A nanobody against a CarD-like/TRCF domain

This site asks a binder to satisfy three kinds of chemistry at once: an exposed strand edge with backbone groups available for hydrogen bonding, a scattering of lysines and arginines, and a helical face that mixes polar and hydrophobic side chains. The target is a CarD-like/TRCF RNAP-interacting domain-containing protein from Bacillales, possibly a single domain of it, and the binder is a nanobody. Nothing here is measured: the structures are predicted, and each effect on binding is a computed judgment of the modelled interface.

Target sequence: MFEIGDVVIYSEHGLCKIDDICKKELFGETRLYYVLHPLGEQTLKISTPVDGKKKRIMRTMNREEAVELMDVFGKPGIDWVDDPKHRARAYQALVQSGDRQKIAEVAGALMDKKLNTDQKIYDQDRKILNHVQSILFRELSMALGISIDEVADQVEERILAATPQ

Starting nanobody: QVQLVESGGGLVQPGGSLRLSCAASGRTYDDDTTNWVRQPPGKGLEWVSGISNDDDSMTYADSVEGRFTIIRDNDKKMVYLQMTSLKTEDTAVYYCARTLGRPFLDRYEGQGTQVTVSS

Predicted starting complex, target first:
């Protein structure tokens, strides 16, 4: 159970703070809800049932877990999907899963293409990459105690070291 | 194929209320989020609210939080947006969309429903 003031990970929104735990009378019943807000640039409020069917809230990762996640970028990523629309759907689903390894693999694949071509990536790819960078790198930054820019630099170094051109 | 049809718009005065409806046809609910987005005159799409199709997790833009309530009725395959304390800034064409959430939202099918808040 999480408490008011806890910093948690909420699905695809990343780092959030629990503002309140309160009863809400909605949909013909009274349930206990977490009320959260993202710590990033998003301006929104989230209400999610404490006893929800789908696990949407996770604890933040510790330093050891963050170090292990950084290693994902040094390994072969997910297969590239050539069609941009099919790729966008597949990657969005992986990001929505909330699985940090899958999200890191999506970021790795997109960054590999960005780093290994001198051309702009597709708009949909850029949106997905920007979103994943804003949430995953912020979490890595907090867990490793380094800046987001330093996280980005280390990820790029690992991708370049692992990917022959 | 999923089809989404919006209704319930109209002309209201500031401070008024409306309830928008989003009817889904086709398959049963899945893990997607049903969202309301709006397009104010001469502007791009602005995300308003979303609700999980498989539990009661809800999100609201700060600009509408406390005034709008998103409601899901699985038996009727409906999602509603209950709007209260309407402001002139809420004037827009409102669409519902099924997507993976706010960051991935694109304009989706449907003609939308016009909401006009004017004295």
């Amino acid at each position: 159970m999480f408490e008011i003031g806890d910093v948690v990970i909420y699905s695809e929104h990343g780092l959030c703070k629990i503002d309140d735990i309160c009863k809400k009378e909605l949909f013909g019943e009274t349930r206990l809800y977490y009320v959260l807000h993202p710590l990033g640039e998003q301006t929104l409020k989230i209400s999610t049932p404490v006893d929800g069917k789908k696990k949407r809230i996770m604890r933040t990762m510790n330093r050891e877990e963050a170090v292990e996640l950084m290693d994902v970028f040094g390994k072969p990523g997910i297969d590239w999907v050539d069609d941009p629309k099919h790729r966008a759907r597949a990657y969005q689903a992986l990001v929505q899963s909330g699985d940090r390894q899958k999200i890191a693999e999506v970021a790795g694949a997109l960054m590999d293409k960005k780093l290994n071509t001198d051309q702009k990536i597709y708009d949909q790819d850029r949106k997905i990459l920007n979103h994943v960078q804003s949430i995953l790198f912020r979490e890595l930054s907090m867990a490793l105690g380094i800046s987001i820019d330093e996280v980005a630099d280390q990820v790029e170094e690992r991708i370049l070291a692992a990917t022959p051109q | 194929q999923v089809q989404l049809v919006e209704s319930g718009g109209g002309l209201v005065q500031p401070g008024g209320s409306l309830r928008l409806s989003c009817a889904a046809s086709g398959r049963t609910y899945d893990d997607d989020t049903t969202n309301w987005v709006r397009q104010p005159p001469g502007k791009g799409l602005e995300w308003v609210s979303g609700i999980s199709n498989d539990d009661d997790s809800m999100t609201y833009a700060d600009s509408v939080e406390g005034r709008f309530t998103i409601i899901r009725d699985n038996d009727k395959k409906m999602v509603y947006l209950q709007m209260t304390s309407l402001k002139t800034e809420d004037t827009a064409v409102y669409y519902c969309a099924r997507t993976l959430g706010r960051p991935f939202l694109d304009r989706y099918e449907g003609q939308g429903t016009q909401v006009t808040v004017s004295s």

Numbering runs sequentially along each chain and follows no antibody scheme. In the starting model, binder M58 and Y60 pair backbone to backbone with target S47 and K45. Binder D54, D55 and D56 form salt bridges to target arginines, while binder L100, P103 and F104 rest on the helices. Each candidate is built on and compared with the template, meaning the best design so far.

The first candidate, S57T, ranks worse than the start. Binder S57 lies against target T48 and R56 and hydrogen bonds to both. With threonine, the nanobody cannot be placed confidently. The hydroxyl is retained, so the added methyl group may be the difficulty, crowding a snug position beside the paired strands.

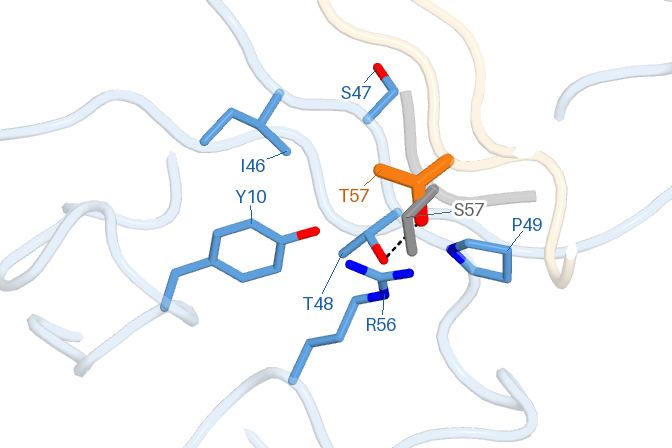
S57T near target T48 and R56, with the old side chain in gray, the new one in orange and target residues in blue. In every panel, a dashed line is a polar contact in that particular model; only those that persist from model to model count as bonds in the text.

T59N is predicted to weaken binding greatly. Binder T59 sits between the two strand-pairing residues and touches target I46, whereas the asparagine variant has no reliable pose. Threonine's branched side chain favors a strand and offers a methyl group to the isoleucine, and the more polar asparagine probably does both jobs poorly.

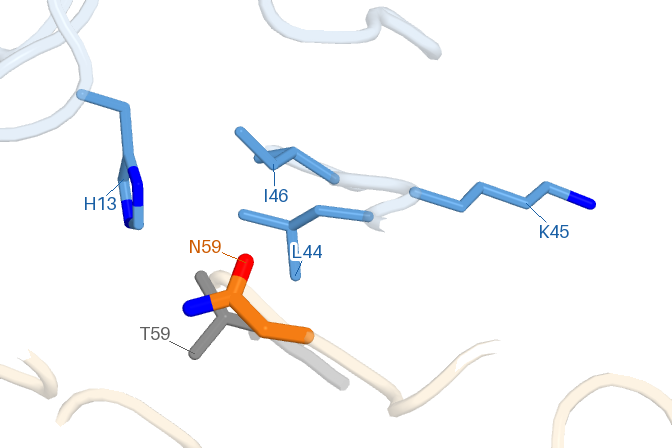
T59N beside target L44, K45 and I46.

T59D also ranks far worse, and its docking is too uncertain to yield contacts. Aspartate would put a charge where threonine meets the hydrocarbon of target I46. Both replacements give up branching and nonpolar surface, which suggests that charge alone is not the explanation. T59 stays.

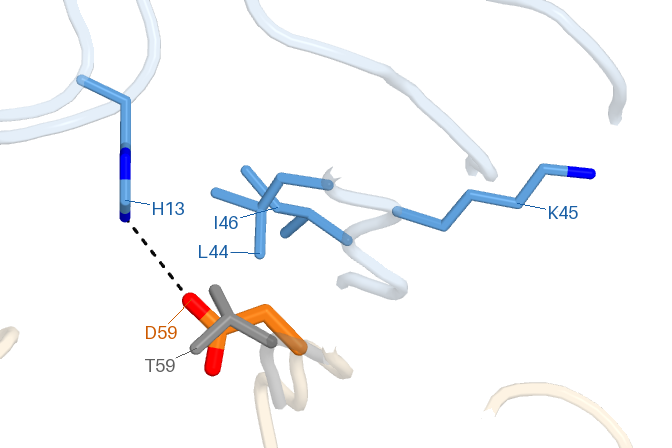
T59D with target H13 and the strand from L44 to I46.

On the helical face, F104R is predicted to be harmful. Binder F104 lays its ring against target Q92, I128 and H131, and no dependable arrangement emerges with arginine. A flexible, charged side chain is likely a poor cover for the patch around I128.

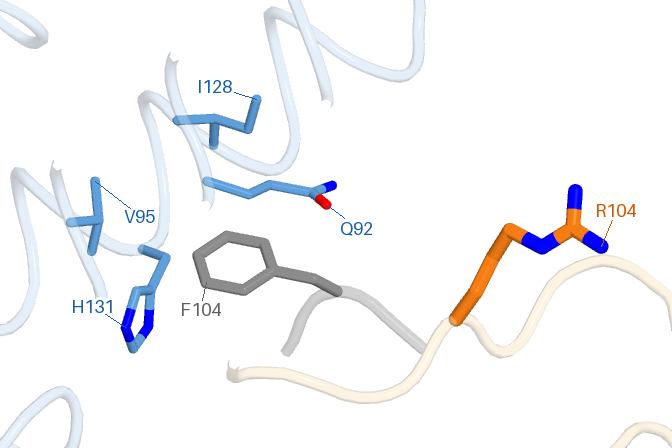
F104R laid onto the earlier design's pose, among target Q92, V95, I128 and H131.

S52E ranks better. Binder S52 hydrogen bonds to target R56, while glutamate lies along that arginine and forms a salt bridge. The charge pair appears to outweigh two possible costs: the new carboxylate is near target E12, and binder M58 loses contact with target F27. This candidate becomes the template.

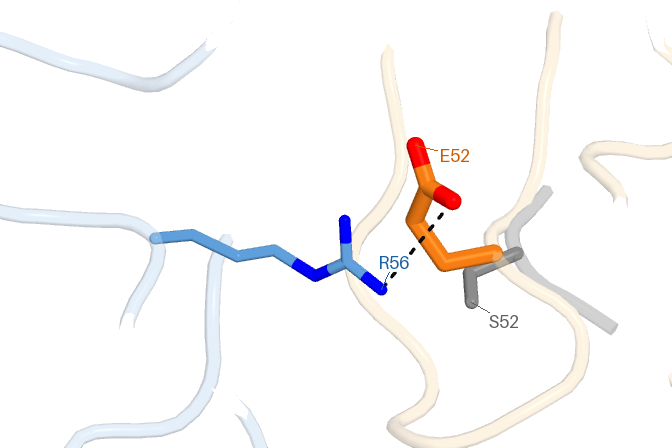
S52E next to target R56.

With S57M, predicted binding is much weaker. In this template binder S57 still touches and hydrogen bonds to target T48, but the methionine variant gives no trustworthy complex. Methionine removes the hydroxyl and needs more room, and either change could disturb the neighboring strand pairing.

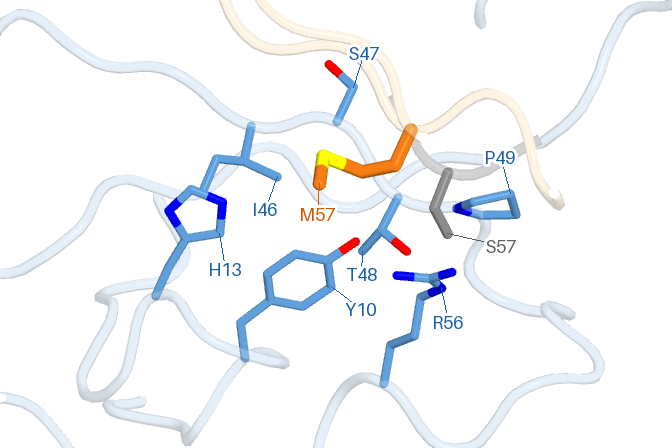
S57M surrounded by target Y10, I46, T48 and R56.

T28I is predicted to be harmless, ranking about level with the template. Binder position 28, in the first antigen-binding loop, makes no lasting target contact as either residue, which probably explains the indifference. The template keeps threonine.

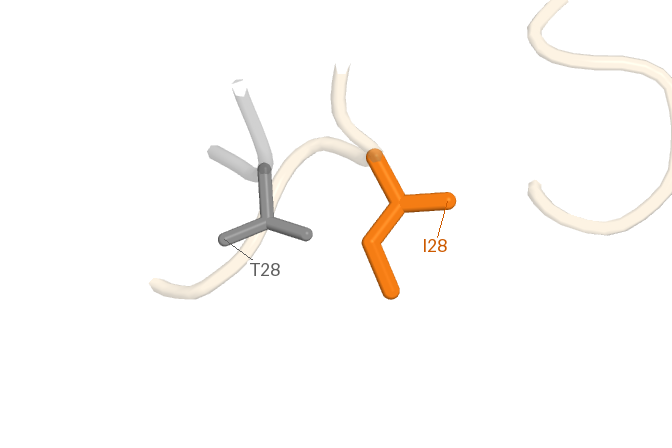
T28I, with no target residue near enough to draw.

P103Q ranks far below the template. Binder P103 rests on target H131, and glutamine keeps that contact while also reaching target E12. Elsewhere, target R89 gains salt bridges from binder D31 and D32 and a contact from binder L100, while binder D62 loses a hydrogen bond to the backbone of target L44. These contacts do not readily explain so large a drop. Proline may hold the third binding loop in a useful shape, and it is retained.

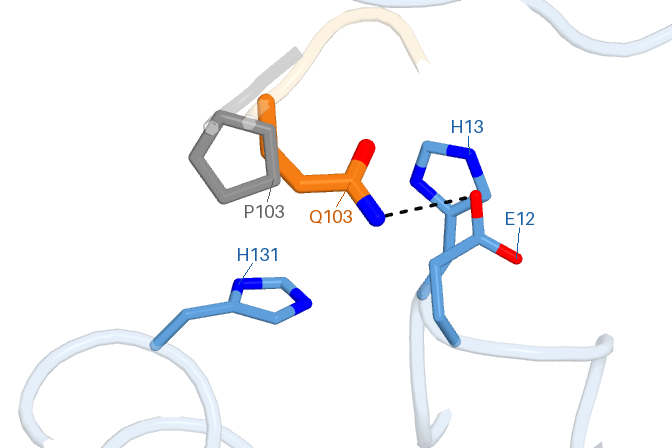
P103Q near target E12, H13 and H131.

S57R is predicted to be very harmful. In place of the serine's hydrogen bond to target T48, there is only an uncertain pose. Arginine is probably too large for this position, and it would also bring positive charge near target R56.

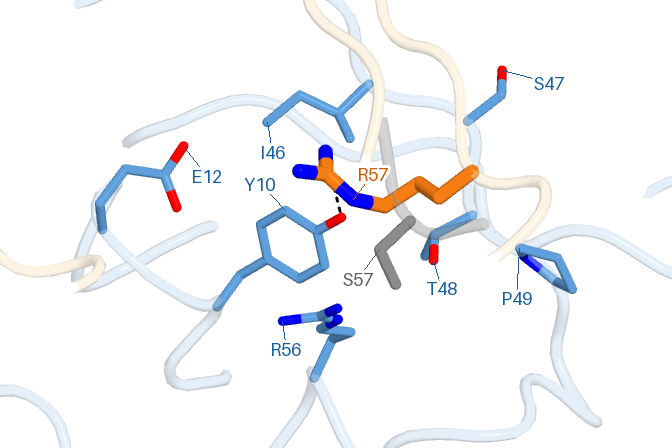
S57R with target Y10, E12, T48 and R56.

S57T, now on the template carrying E52, ranks far worse. Serine's contact with target T48 again gives way to a complex that cannot be modelled with confidence. The salt bridge from binder E52 evidently does not compensate.

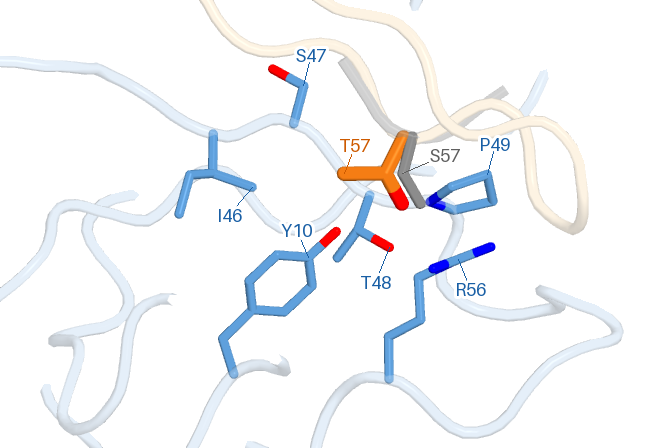
S57T laid onto the earlier design's pose, near target S47, T48 and P49.

D56Q is predicted to strengthen binding. Binder D56 forms a salt bridge with target R31, whereas glutamine only grazes target L26, Y33 and S47. Binder D73 gains contact with target F27, and binder R107 comes near the like charge of target R89. Binder M58 loses its contact with target L26, and binder D62 its hydrogen bond to the target L44 backbone. The contacts offer no clear reason for the gain, though a neutral amide may suit these partly hydrophobic surroundings better than another acid. Q56 joins E52 in the template.

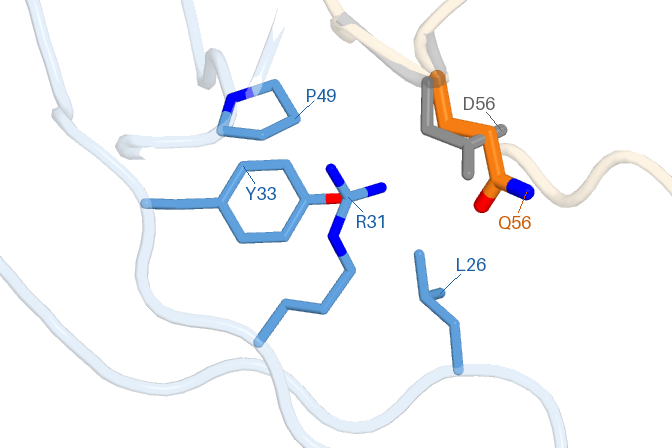
D56Q among target L26, R31, Y33 and P49.

A large fall in rank follows D106I. Binder D106 makes a salt bridge with target K127, and isoleucine finds no steady partner. Binder F104 also loses target V95 and binder D73 loses target F27, although binder D62 regains its hydrogen bond to target L44. The charge pair plausibly helps seat the third loop against the helices. D106 stays.

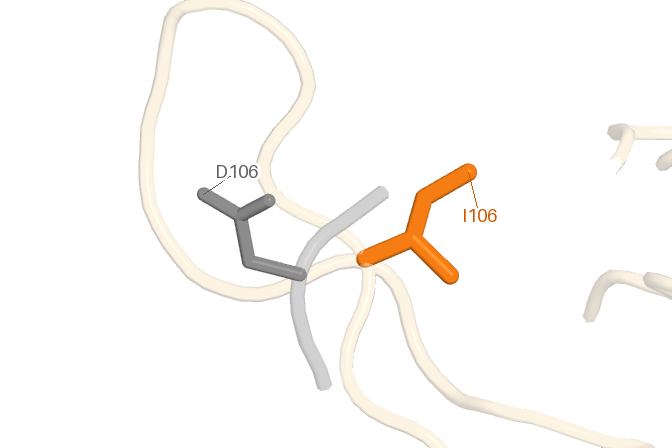
D106I with the old binder laid onto the new pose and no target residue close enough to draw.

On the template carrying both E52 and Q56, S57T is predicted to weaken binding sharply. Serine still bonds to target T48, and threonine once more leaves the placement unresolved. Together with the methionine and arginine results, this points to a tight size limit at binder position 57.

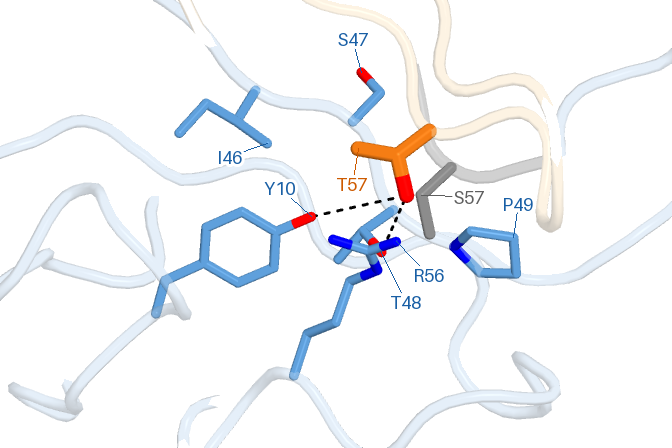
S57T beside target Y10, I46, T48 and R56.

R102Y is predicted to be helpful. Binder R102 only brushes target T43, but tyrosine settles against target H13, Q42 and L44, and binder M58 recovers its contact with target L26. The flat ring seems to cover surface at the start of the target strand that arginine leaves unused. Y102 is carried forward.

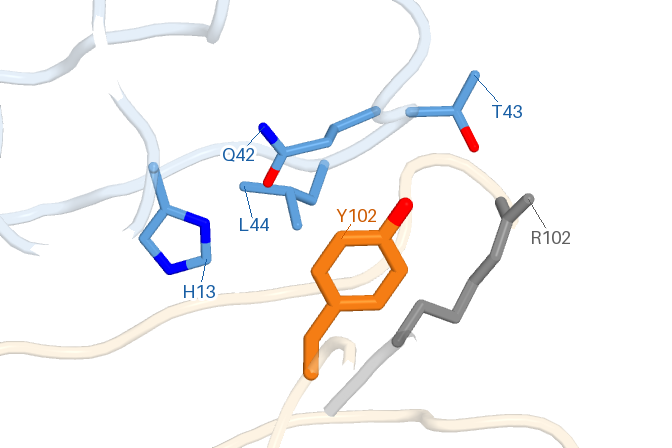
R102Y with target H13, Q42, T43 and L44.

T28I on this template leaves the ranking essentially unchanged. Neither side chain engages the target consistently, and the loss of contact between binder M58 and target L26 has no evident cost. The substitution is not kept.

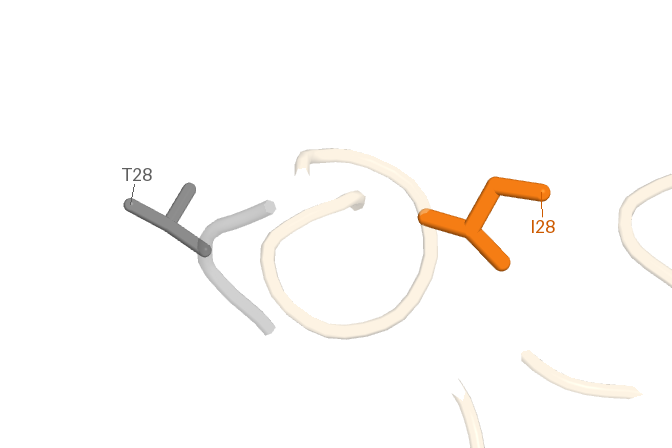
T28I with the old binder laid onto the new pose and no target residue within drawing distance.

The best design overall is S52E+D56Q+R102Y, which ranks far better than the start and has a confidently predicted interface.

Final nanobody: QVQLVESGGGLVQPGGSLRLSCAASGRTYDDDTTNWVRQPPGKGLEWVSGIENDDQSMTYADSVEGRFTIIRDNDKKMVYLQMTSLKTEDTAVYYCARTLGYPFLDRYEGQGTQVTVSS

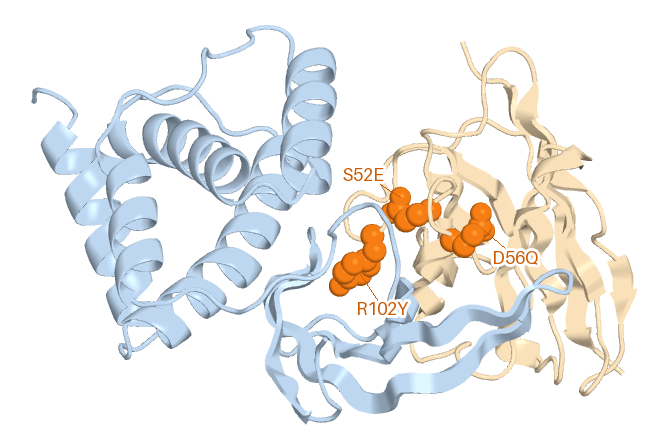
The final complex, with the target in pale blue, the binder in pale orange and the side chains of E52, Q56 and Y102 as orange spheres.

The predictions favor a binder that pairs with the target's strand edge, using the backbones of binder M58, Y60 and D62 against target S47, K45 and T43. Along this stretch they prefer a small serine at binder position 57, bonded to target T48, and threonine at 59 against target I46. Larger residues at 57, even threonine, and asparagine or aspartate at 59 are best avoided.

Around target R56 and K54, the predictions favor acids, supplied by binder E52, D54 and D55, yet neutral glutamine outranks aspartate at binder position 56. In the third loop they favor an aromatic ring at 102 against target H13 and L44, proline at 103 by target H131, phenylalanine at 104 on target V95 and I128, and an acid at 106 for target K127. Arginine at 102 or 104, glutamine at 103 and isoleucine at 106 all rank lower, while added hydrophobicity at position 28, away from the interface, brings no predicted benefit.